# Designing a nanobody against a Xanthomonadaceae NTP pyrophosphatase

The target is a house-cleaning NTP pyrophosphatase for non-canonical NTPs, from Xanthomonadaceae.

Target sequence, possibly a single domain: MINSRSSINELQEYVAATEKERNFADQSAIEKCLLLGEEVGELFKAVRRTSGLAVDPNSKATEVGSELADVLNYILAIANRYQIDLCAEFVAKERINSGRNWISNAAQ

Starting nanobody, numbered sequentially rather than by an antibody scheme: QVQLVESGGGLVQAGGSLRLSCAASGSISNFLLLGWYRQAPGKQRELVAAIGMFGTIFYADSVKGRFTLSRDNAKNTVYLQMNSLKPEDTAVYYCNVGRLRDYWGQGTQVTVSS

Here is the predicted structure of the unmutated complex.
């Protein structure tokens, strides 16, 4: 069970379980990347509407939050296909970026 | 490569209990999902209960409150305690270790008579 205080790890586990339940686990990482690309397009469309840029007048409003949730779902699904701990990768990458700033300054 | 051997299936009357065991030939500490699926005749295989890679346990709604998943990492064994069994629980039960590829046991038959 997930809720509004769920961690990224809990969401990642939830996505793995629900994909198996719904028989989506066989979809390849490449297929998920293509679907992610589609959802990024939907996100851009939603953002464009909220910024006052011209939008097709026949288009229904799509919440930015809803499109962000769909994008996150695909990212978690891709991470699962490689058994990547996404939260740990985010932390490790940030630690590298911070250390790289220190190392880069020393290399001048 | 992991080999999985299920045991504990059999015939039981409705309301009864069974405990399924899945012994793995190697470590089961690294997994995406670890647990049990079932397939009734003419039905698709469905998730029964599984442990996620971070320790959260998921149950199918149809078994929640009646079935309990547990494991013994030292013995590389995962268990399914099935209580208050119903005829609709009749199926072949499969152990699964999901990693970069899935490893499945051969299955154990559970038959619940009314």
């Amino acid at each position: 069970m997930i809720n509004s205080r769920s961690s990224i790890n809990e969401l990642q586990e939830y996505v793995a379980a629900t994909e198996k339940e719904r028989n989506f686990a066989d979809q390849s990482a490449i297929e998920k990347c293509l679907l992610l690309g589609e959802e990024v397009g939907e996100l851009f469309k939603a953002v464009r509407r909220t910024s006052g840029l011209a939008v097709d007048p026949n288009s229904k409003a799509t919440e930015v939050g809803s499109e962000l949730a769909d994008v996150l779902n695909y990212i978690l699904a891709i991470a699962n296909r490689y058994q990547i701990d996404l939260c740990a990768e985010f932390v490790a990458k940030e630690r590298i970026n911070s250390g790289r700033n220190w190392i880069s300054n020393a290399a001048q | 490569q992991v080999q999985l051997v299920e045991s504990g299936g059999g015939l039981v009357q409705a309301g009864g209990s069974l405990r399924l065991s899945c012994a793995a030939s190697g470590s089961i500490s690294n997994f995406l999902l670890l647990g049990w699926y079932r397939q009734a005749p003419g039905k698709q295989r469905e998730l029964v209960a599984a442990i996620g890679m971070f320790g959260t346990i998921f149950y199918a709604d149809s078994v929640k409150g009646r079935f309990t998943l547990s494991r013994d990492n030292a013995k590389n064994t995962v268990y399914l305690q099935m209580n208050s069994l119903k005829p609709e629980d009749t199926a072949v039960y499969y152990c699964n270790v999901g990693r970069l590829r899935d490893y499945w046991g051969q299955g154990t038959q559970v038959t619940v008579s009314s």

All structures and binding effects described here are computed, not measured.

## Positions in CDR2 and CDR3

Step 1 changes the binder's CDR2 with F58M. Predicted affinity is greatly improved. The starting design has no reliable placement on the target, whereas the variant settles with M58 against the target's M1 and the helix residues E13 and A17. Methionine is nonpolar like phenylalanine but slender and flexible, so it may fit this surface where a rigid ring cannot. The variant becomes the parent, the best design so far, on which the next change is made and against which it is judged.

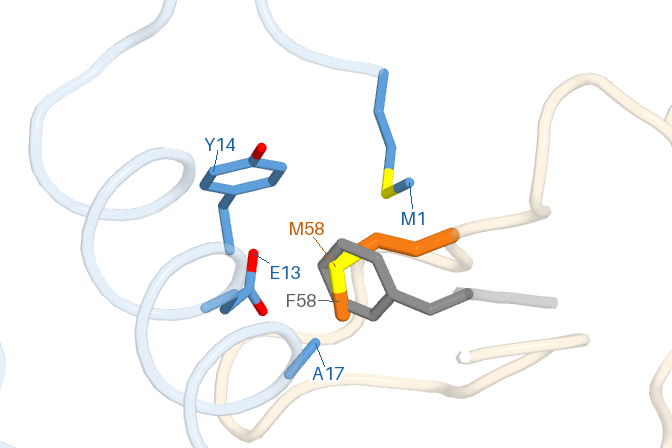
F58M near the target's M1, E13, Y14 and A17, with the old side chain gray, the new one orange and target residues blue. Dashes in these pictures mark polar contacts in a single prediction; the discussion ignores those that don't recur across predictions.

Step 2 makes D102E in CDR3. With this change, the binder's engagement with the target will likely be impaired. In the parent, D102 forms a salt bridge with the target's K20 while lying close to the like-charged target residue D26. The variant has no dependable binding arrangement. Glutamate keeps the charge but reaches one methylene farther, which may misplace it between the attracting lysine and the repelling aspartate. The parent keeps D102.

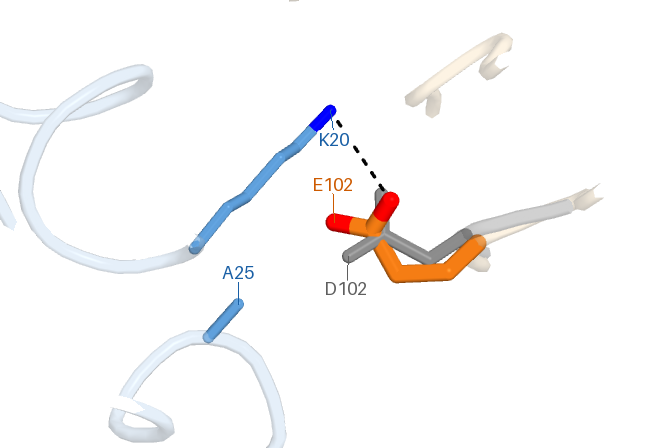
D102E near the target's K20 and A25.

## CDR1 and the other binding loops

Step 3 combines L32N+F54S, in CDR1 and CDR2. The binder is predicted to hold the target far more loosely than the parent does. The parent's L32 rests against target residues A16, N80 and Q83. Its F54 lies across the target's N9, Q12, E13 and D85, and makes a backbone hydrogen bond to E13. With small polar groups replacing both hydrophobic side chains, the model no longer places the binder with confidence. Lost packing is a plausible cause, but the blame cannot be divided between the changes. Neither is kept.

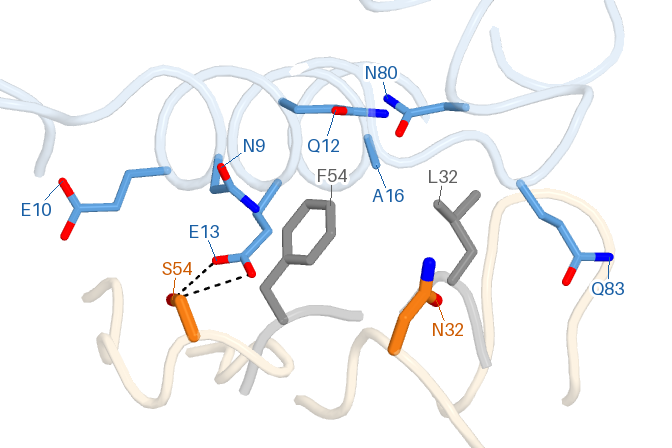
L32N+F54S with the target's N9, E10, Q12, E13, A16, N80 and Q83.

Step 4 is I28L in CDR1. Predicted affinity is essentially unaltered. Neither the old isoleucine nor the new leucine makes lasting contact with the target, and exchanging two similar side chains away from the interface would be expected to do little. The parent stays as it is.

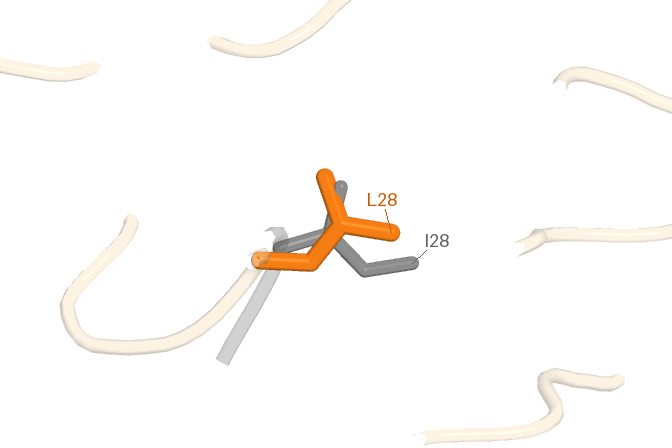
I28L, with no target residue close enough to be drawn.

Step 5 returns to CDR3 with D102R. Engagement with the target will likely be severely impaired. Arginine removes the aspartate's salt bridge and brings a positive charge toward the target's K20, and no convincing complex emerges. The nearby target residue D26 might have welcomed that charge, but apparently does not compensate. Together with D102E, this suggests that the position needs both a negative charge and a short reach. D102 is retained.

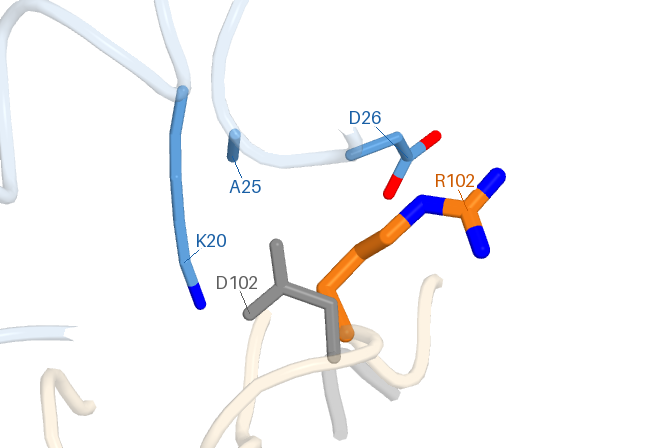
D102R near the target's K20, A25 and D26.

Step 6 pairs F31H+G52L, in CDR1 and CDR2. The modelled binder holds on more loosely than the parent. H31 only grazes the target's Q83, as F31 did. L52 presses against the target's E13, which G52 merely brushed, but other contacts disappear. The binder's L32 leaves the target's A16, while its L33 and framework Y37 lose, respectively, packing and a hydrogen bond to the backbone at target A17. The added leucine may wedge the surfaces apart, although its effect is not isolated. Both changes are dropped.

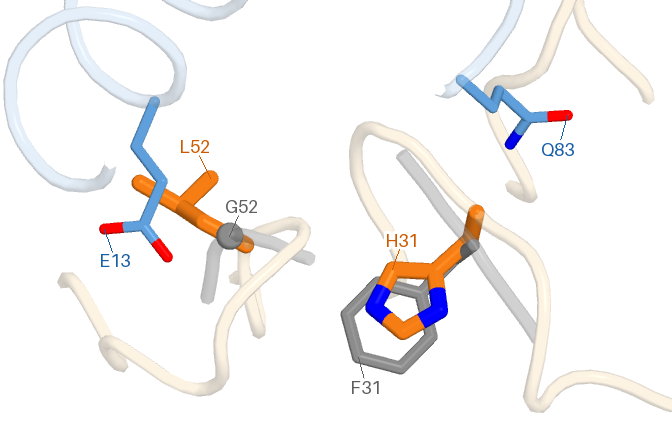
F31H+G52L with the target's E13 and Q83.

## Around the target's E13 and A17

Step 7 tests F54H in CDR2. Predicted affinity is heavily compromised. The parent's phenylalanine covers the target's N9, Q12, E13 and D85, whereas the histidine variant finds no reliable position. Histidine is also a flat ring, but it is smaller and more polar. Although these target residues are polar, their side chains contain methylene groups, and a nonpolar ring probably lies better against those. This single change shows that position 54 matters in its own right, and F54 stays.

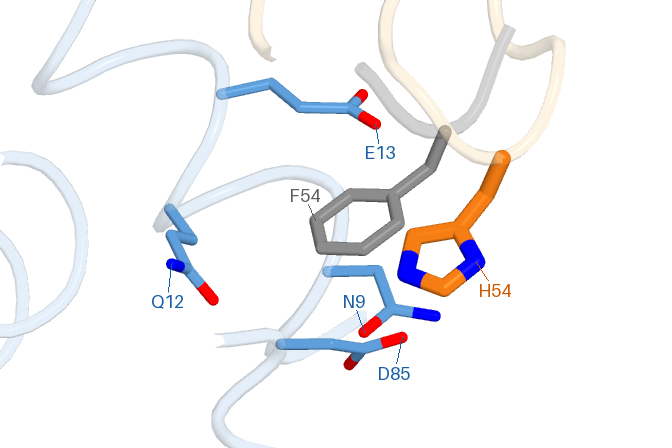
F54H near the target's N9, Q12, E13 and D85.

Step 8 makes N30Q+F54I. If the binder takes on this pair, its engagement will likely be greatly impaired. N30, in CDR1, has only a glancing contact with the target's Q83, while F54 supplies broad packing. The variant's placement is uncertain. Isoleucine is hydrophobic but branched, and may be unable to reproduce the ring's flat face, though the longer Q30 could also contribute. The pair is discarded.

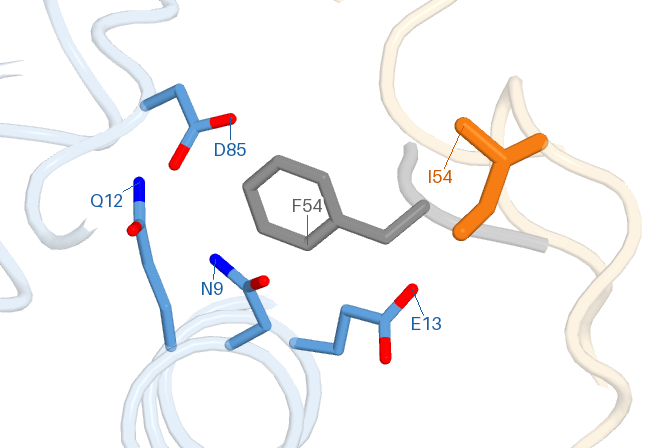
F54I, with the variant laid onto the earlier design's pose, near the target's N9, Q12, E13 and D85.

Step 9 introduces L33N in CDR1. The binder is expected to hold the target about as tightly as the parent does. L33 lies against target residues A16, A17 and K20, and N33 keeps the contacts with A17 and K20. Elsewhere, the binder's L32 loses touch with target A16, and its L100 loses a backbone hydrogen bond to target Q83. The contacts do not explain why these losses cost so little, but position 33 appears to tolerate a polar residue of similar size. With no clear gain, the parent keeps L33.

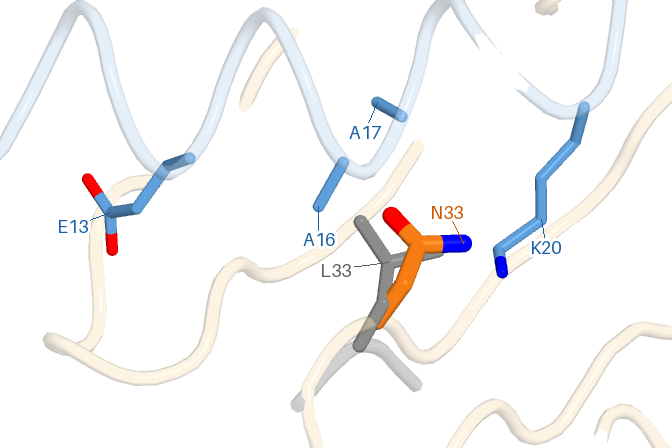
L33N near the target's E13, A16, A17 and K20.

Step 10 combines F54Y+N96W, in CDR2 and CDR3. Predicted affinity is strongly compromised. In the parent, N96 both touches and hydrogen bonds to the target's K20, and the variant has no well-defined complex. Tryptophan may crowd that lysine, and tyrosine's added hydroxyl may not fit where the F54 ring lies beside the target's N9, Q12, E13 and D85. Either could be responsible, and neither is carried forward.

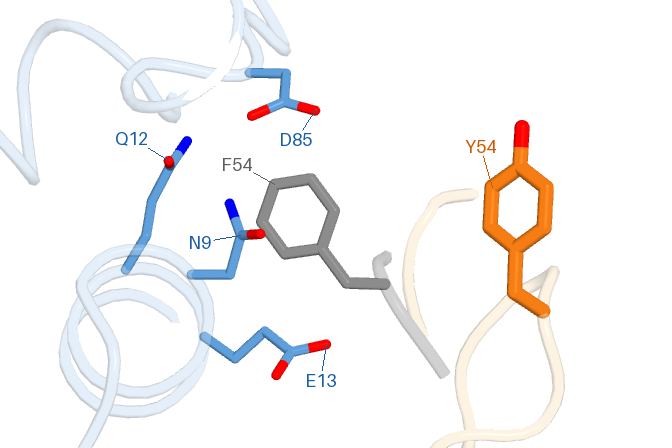
F54Y, with the variant laid onto the earlier design's pose, near the target's N9, Q12, E13 and D85.

Step 11 is M58Q in CDR2. Engagement with the target will likely be much impaired. M58 nestles against the target's M1, E13 and A17, but with glutamine the model cannot settle on a placement. Glutamine has about the same length and flexibility, so those properties alone are not enough. Its amide is probably costly to bury against the nonpolar side chains of target M1 and A17. M58 remains.

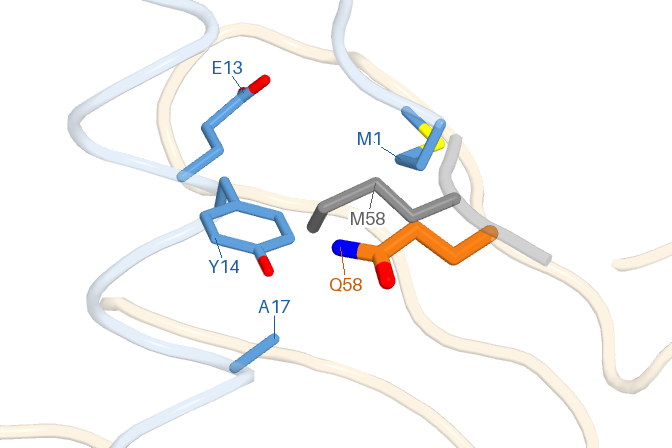
M58Q near the target's M1, E13, Y14 and A17.

Step 12 makes L33M+F54W. The binder is predicted to hold on far more loosely than the parent. L33's contacts with the target's A16, A17 and K20, and F54's with the patch around target E13, give way to an uncertain arrangement. Tryptophan may be too large for the space that phenylalanine fills. The tolerance of L33N and the sensitivity to F54H point toward position 54, but M33 is not tested alone. The parent is unchanged.

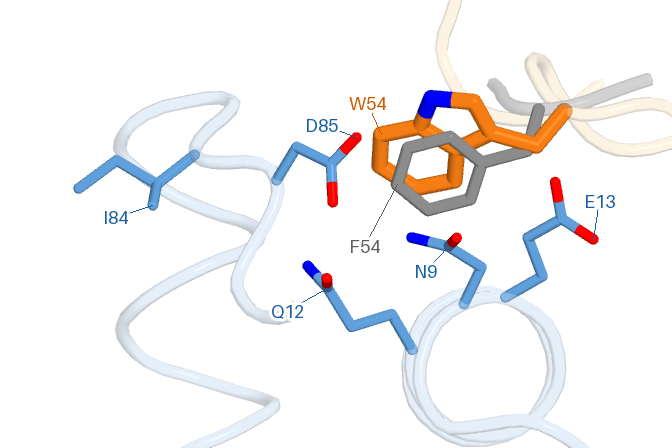
F54W near the target's N9, Q12, E13, I84 and D85.

## The loops facing the target's E13, K20 and Q83

Step 13 combines T56N+G98D, in CDR2 and CDR3. Predicted affinity is improved. N56 preserves the threonine's backbone and side-chain hydrogen bonds to the target's E13 and adds packing against it. G98 scarcely reached the target's K20, whereas D98 lies against it and forms a salt bridge, although the binder's N96 gives up its hydrogen bond to that lysine. Both new side chains complement their partners: an amide donates to a carboxylate, and an acid meets a base. Their separate contributions are unknown, and both enter the new parent.

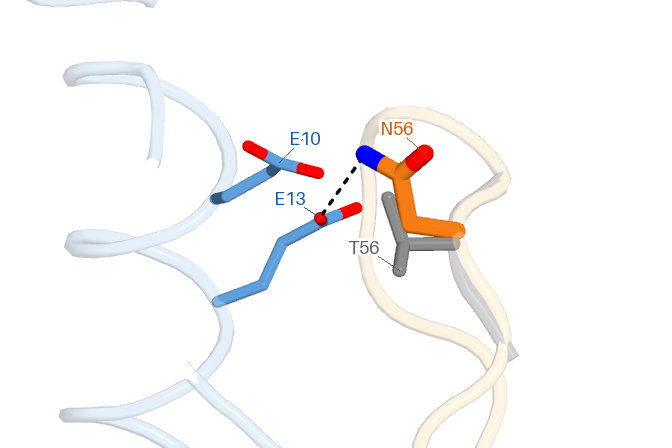
T56N near the target's E10 and E13.

Step 14 tries M58K in CDR2. The binder's engagement will likely be severely impaired. Methionine's packing against the target's M1, E13 and A17 is replaced by no trustworthy arrangement. Lysine could in principle pair with target E13, but it would also bring a charge against a partly nonpolar surface. The results with phenylalanine, glutamine and lysine together suggest that this site wants a side chain that is both flexible and nonpolar. The parent keeps M58.

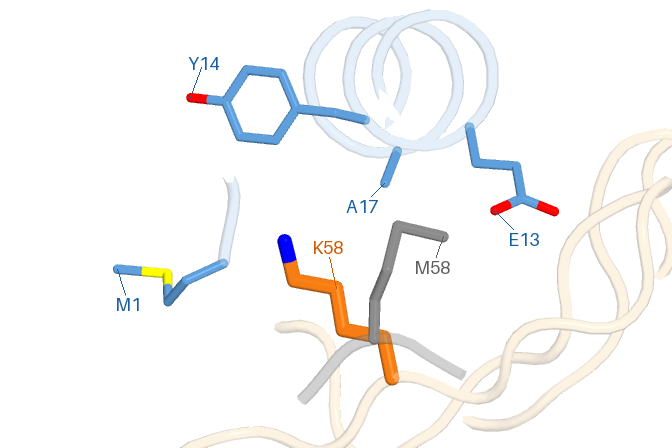
M58K near the target's M1, E13, Y14 and A17.

Step 15 makes N96S in CDR3. The modelled binder holds the target more loosely than the parent does. N96 rests against the target's K20, while S96 hydrogen bonds to it, and the binder's framework R45 gains a hydrogen bond to target N23. However, the binder's D98 loses its salt bridge with target K20, and its framework L47 loses packing against target E21. The new hydrogen bonds apparently do not repay these losses, so N96 is retained.

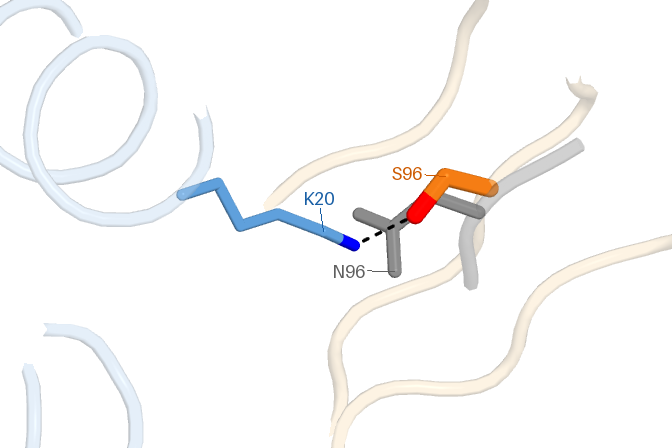
N96S beside the target's K20.

Step 16 pairs N96K+D98L, both in CDR3. Predicted affinity is greatly compromised. In the parent, both residues lie against the target's K20, and D98 pairs with its charge. The variant removes that acid and puts a lysine beside the target's lysine, and it cannot be placed reliably. Lost attraction and added repulsion are both reasonable explanations, which this step cannot separate. Neither change is kept.

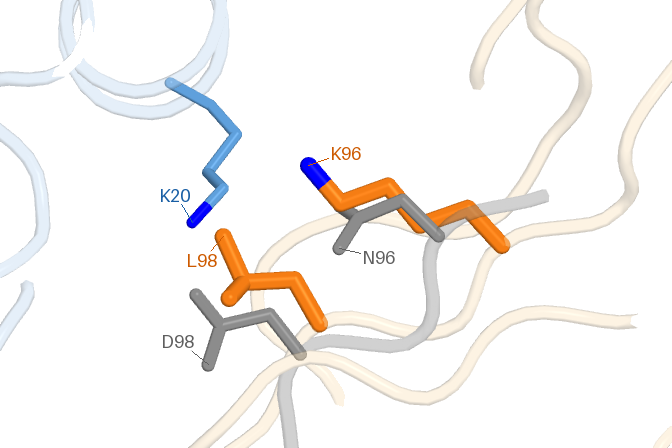
N96K+D98L beside the target's K20.

Step 17 is F31A in CDR1. Engagement with the target will likely be enhanced. A31 only skims the target's Q83, just as F31 did, and the binder's L100 loses its backbone hydrogen bond to Q83, so the contacts do not explain the gain. Removing a bulky ring that does little at the interface may let CDR1 settle more comfortably. The change is kept.

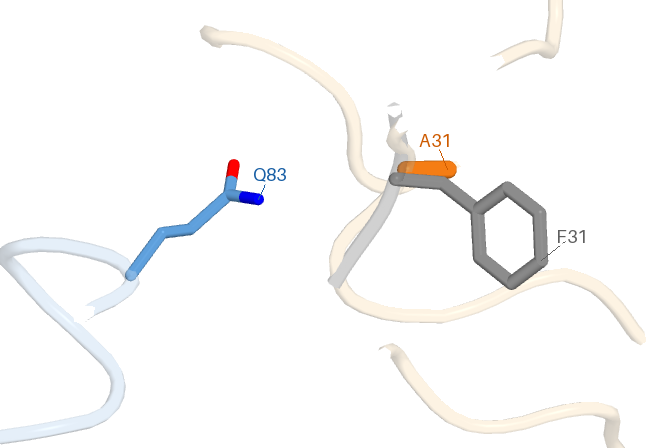
F31A near the target's Q83.

## The interface as a whole

The best design carries F31A+T56N+F58M+G98D. It is predicted to bind far better than the starting nanobody, with a confidently modelled interface.

Final sequence: QVQLVESGGGLVQAGGSLRLSCAASGSISNALLLGWYRQAPGKQRELVAAIGMFGNIMYADSVKGRFTLSRDNAKNTVYLQMNSLKPEDTAVYYCNVDRLRDYWGQGTQVTVSS

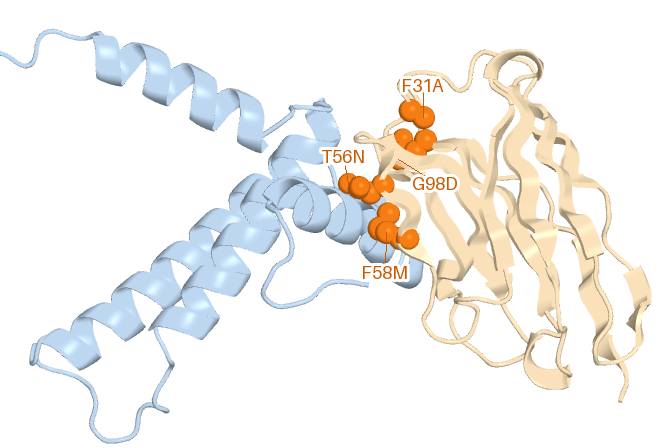
The whole final complex, with the target pale blue, the binder pale orange and side chains that differ from the start as orange spheres.

The predictions favor a binder that covers the target's helical face from N9 to E21 and reaches the loop residues M1, Q83 and D85. In CDR2, they favor a flexible, nonpolar methionine at 58 against target M1 and A17, and phenylalanine at 54 beside target N9, Q12 and D85. Every variant that replaces F54 fares much worse, although only histidine is tested alone. The target's E13 takes hydrogen bonds from the backbone at binder positions 54 to 56 and from the amide of N56.

Around the target's K20, the predictions favor short acidic side chains at binder positions 98 and 102, with asparagine at 96. The framework helps here: the binder's Y37 and W104 flank that lysine, R45 hydrogen bonds to its backbone, and L47 meets target E21. In CDR1, the favored design has L32 against target A16, N80 and Q83, and a small residue at 31, while positions 28 and 33 allow some latitude.

The predictions argue against an aromatic ring, an amide or a positive charge at binder position 58, a longer acid at 102, and positive charge near the target's K20. With less certainty, they also discourage bulk at binder positions 52 and 96. A new contact is favored only when it is worth more than the contacts it displaces.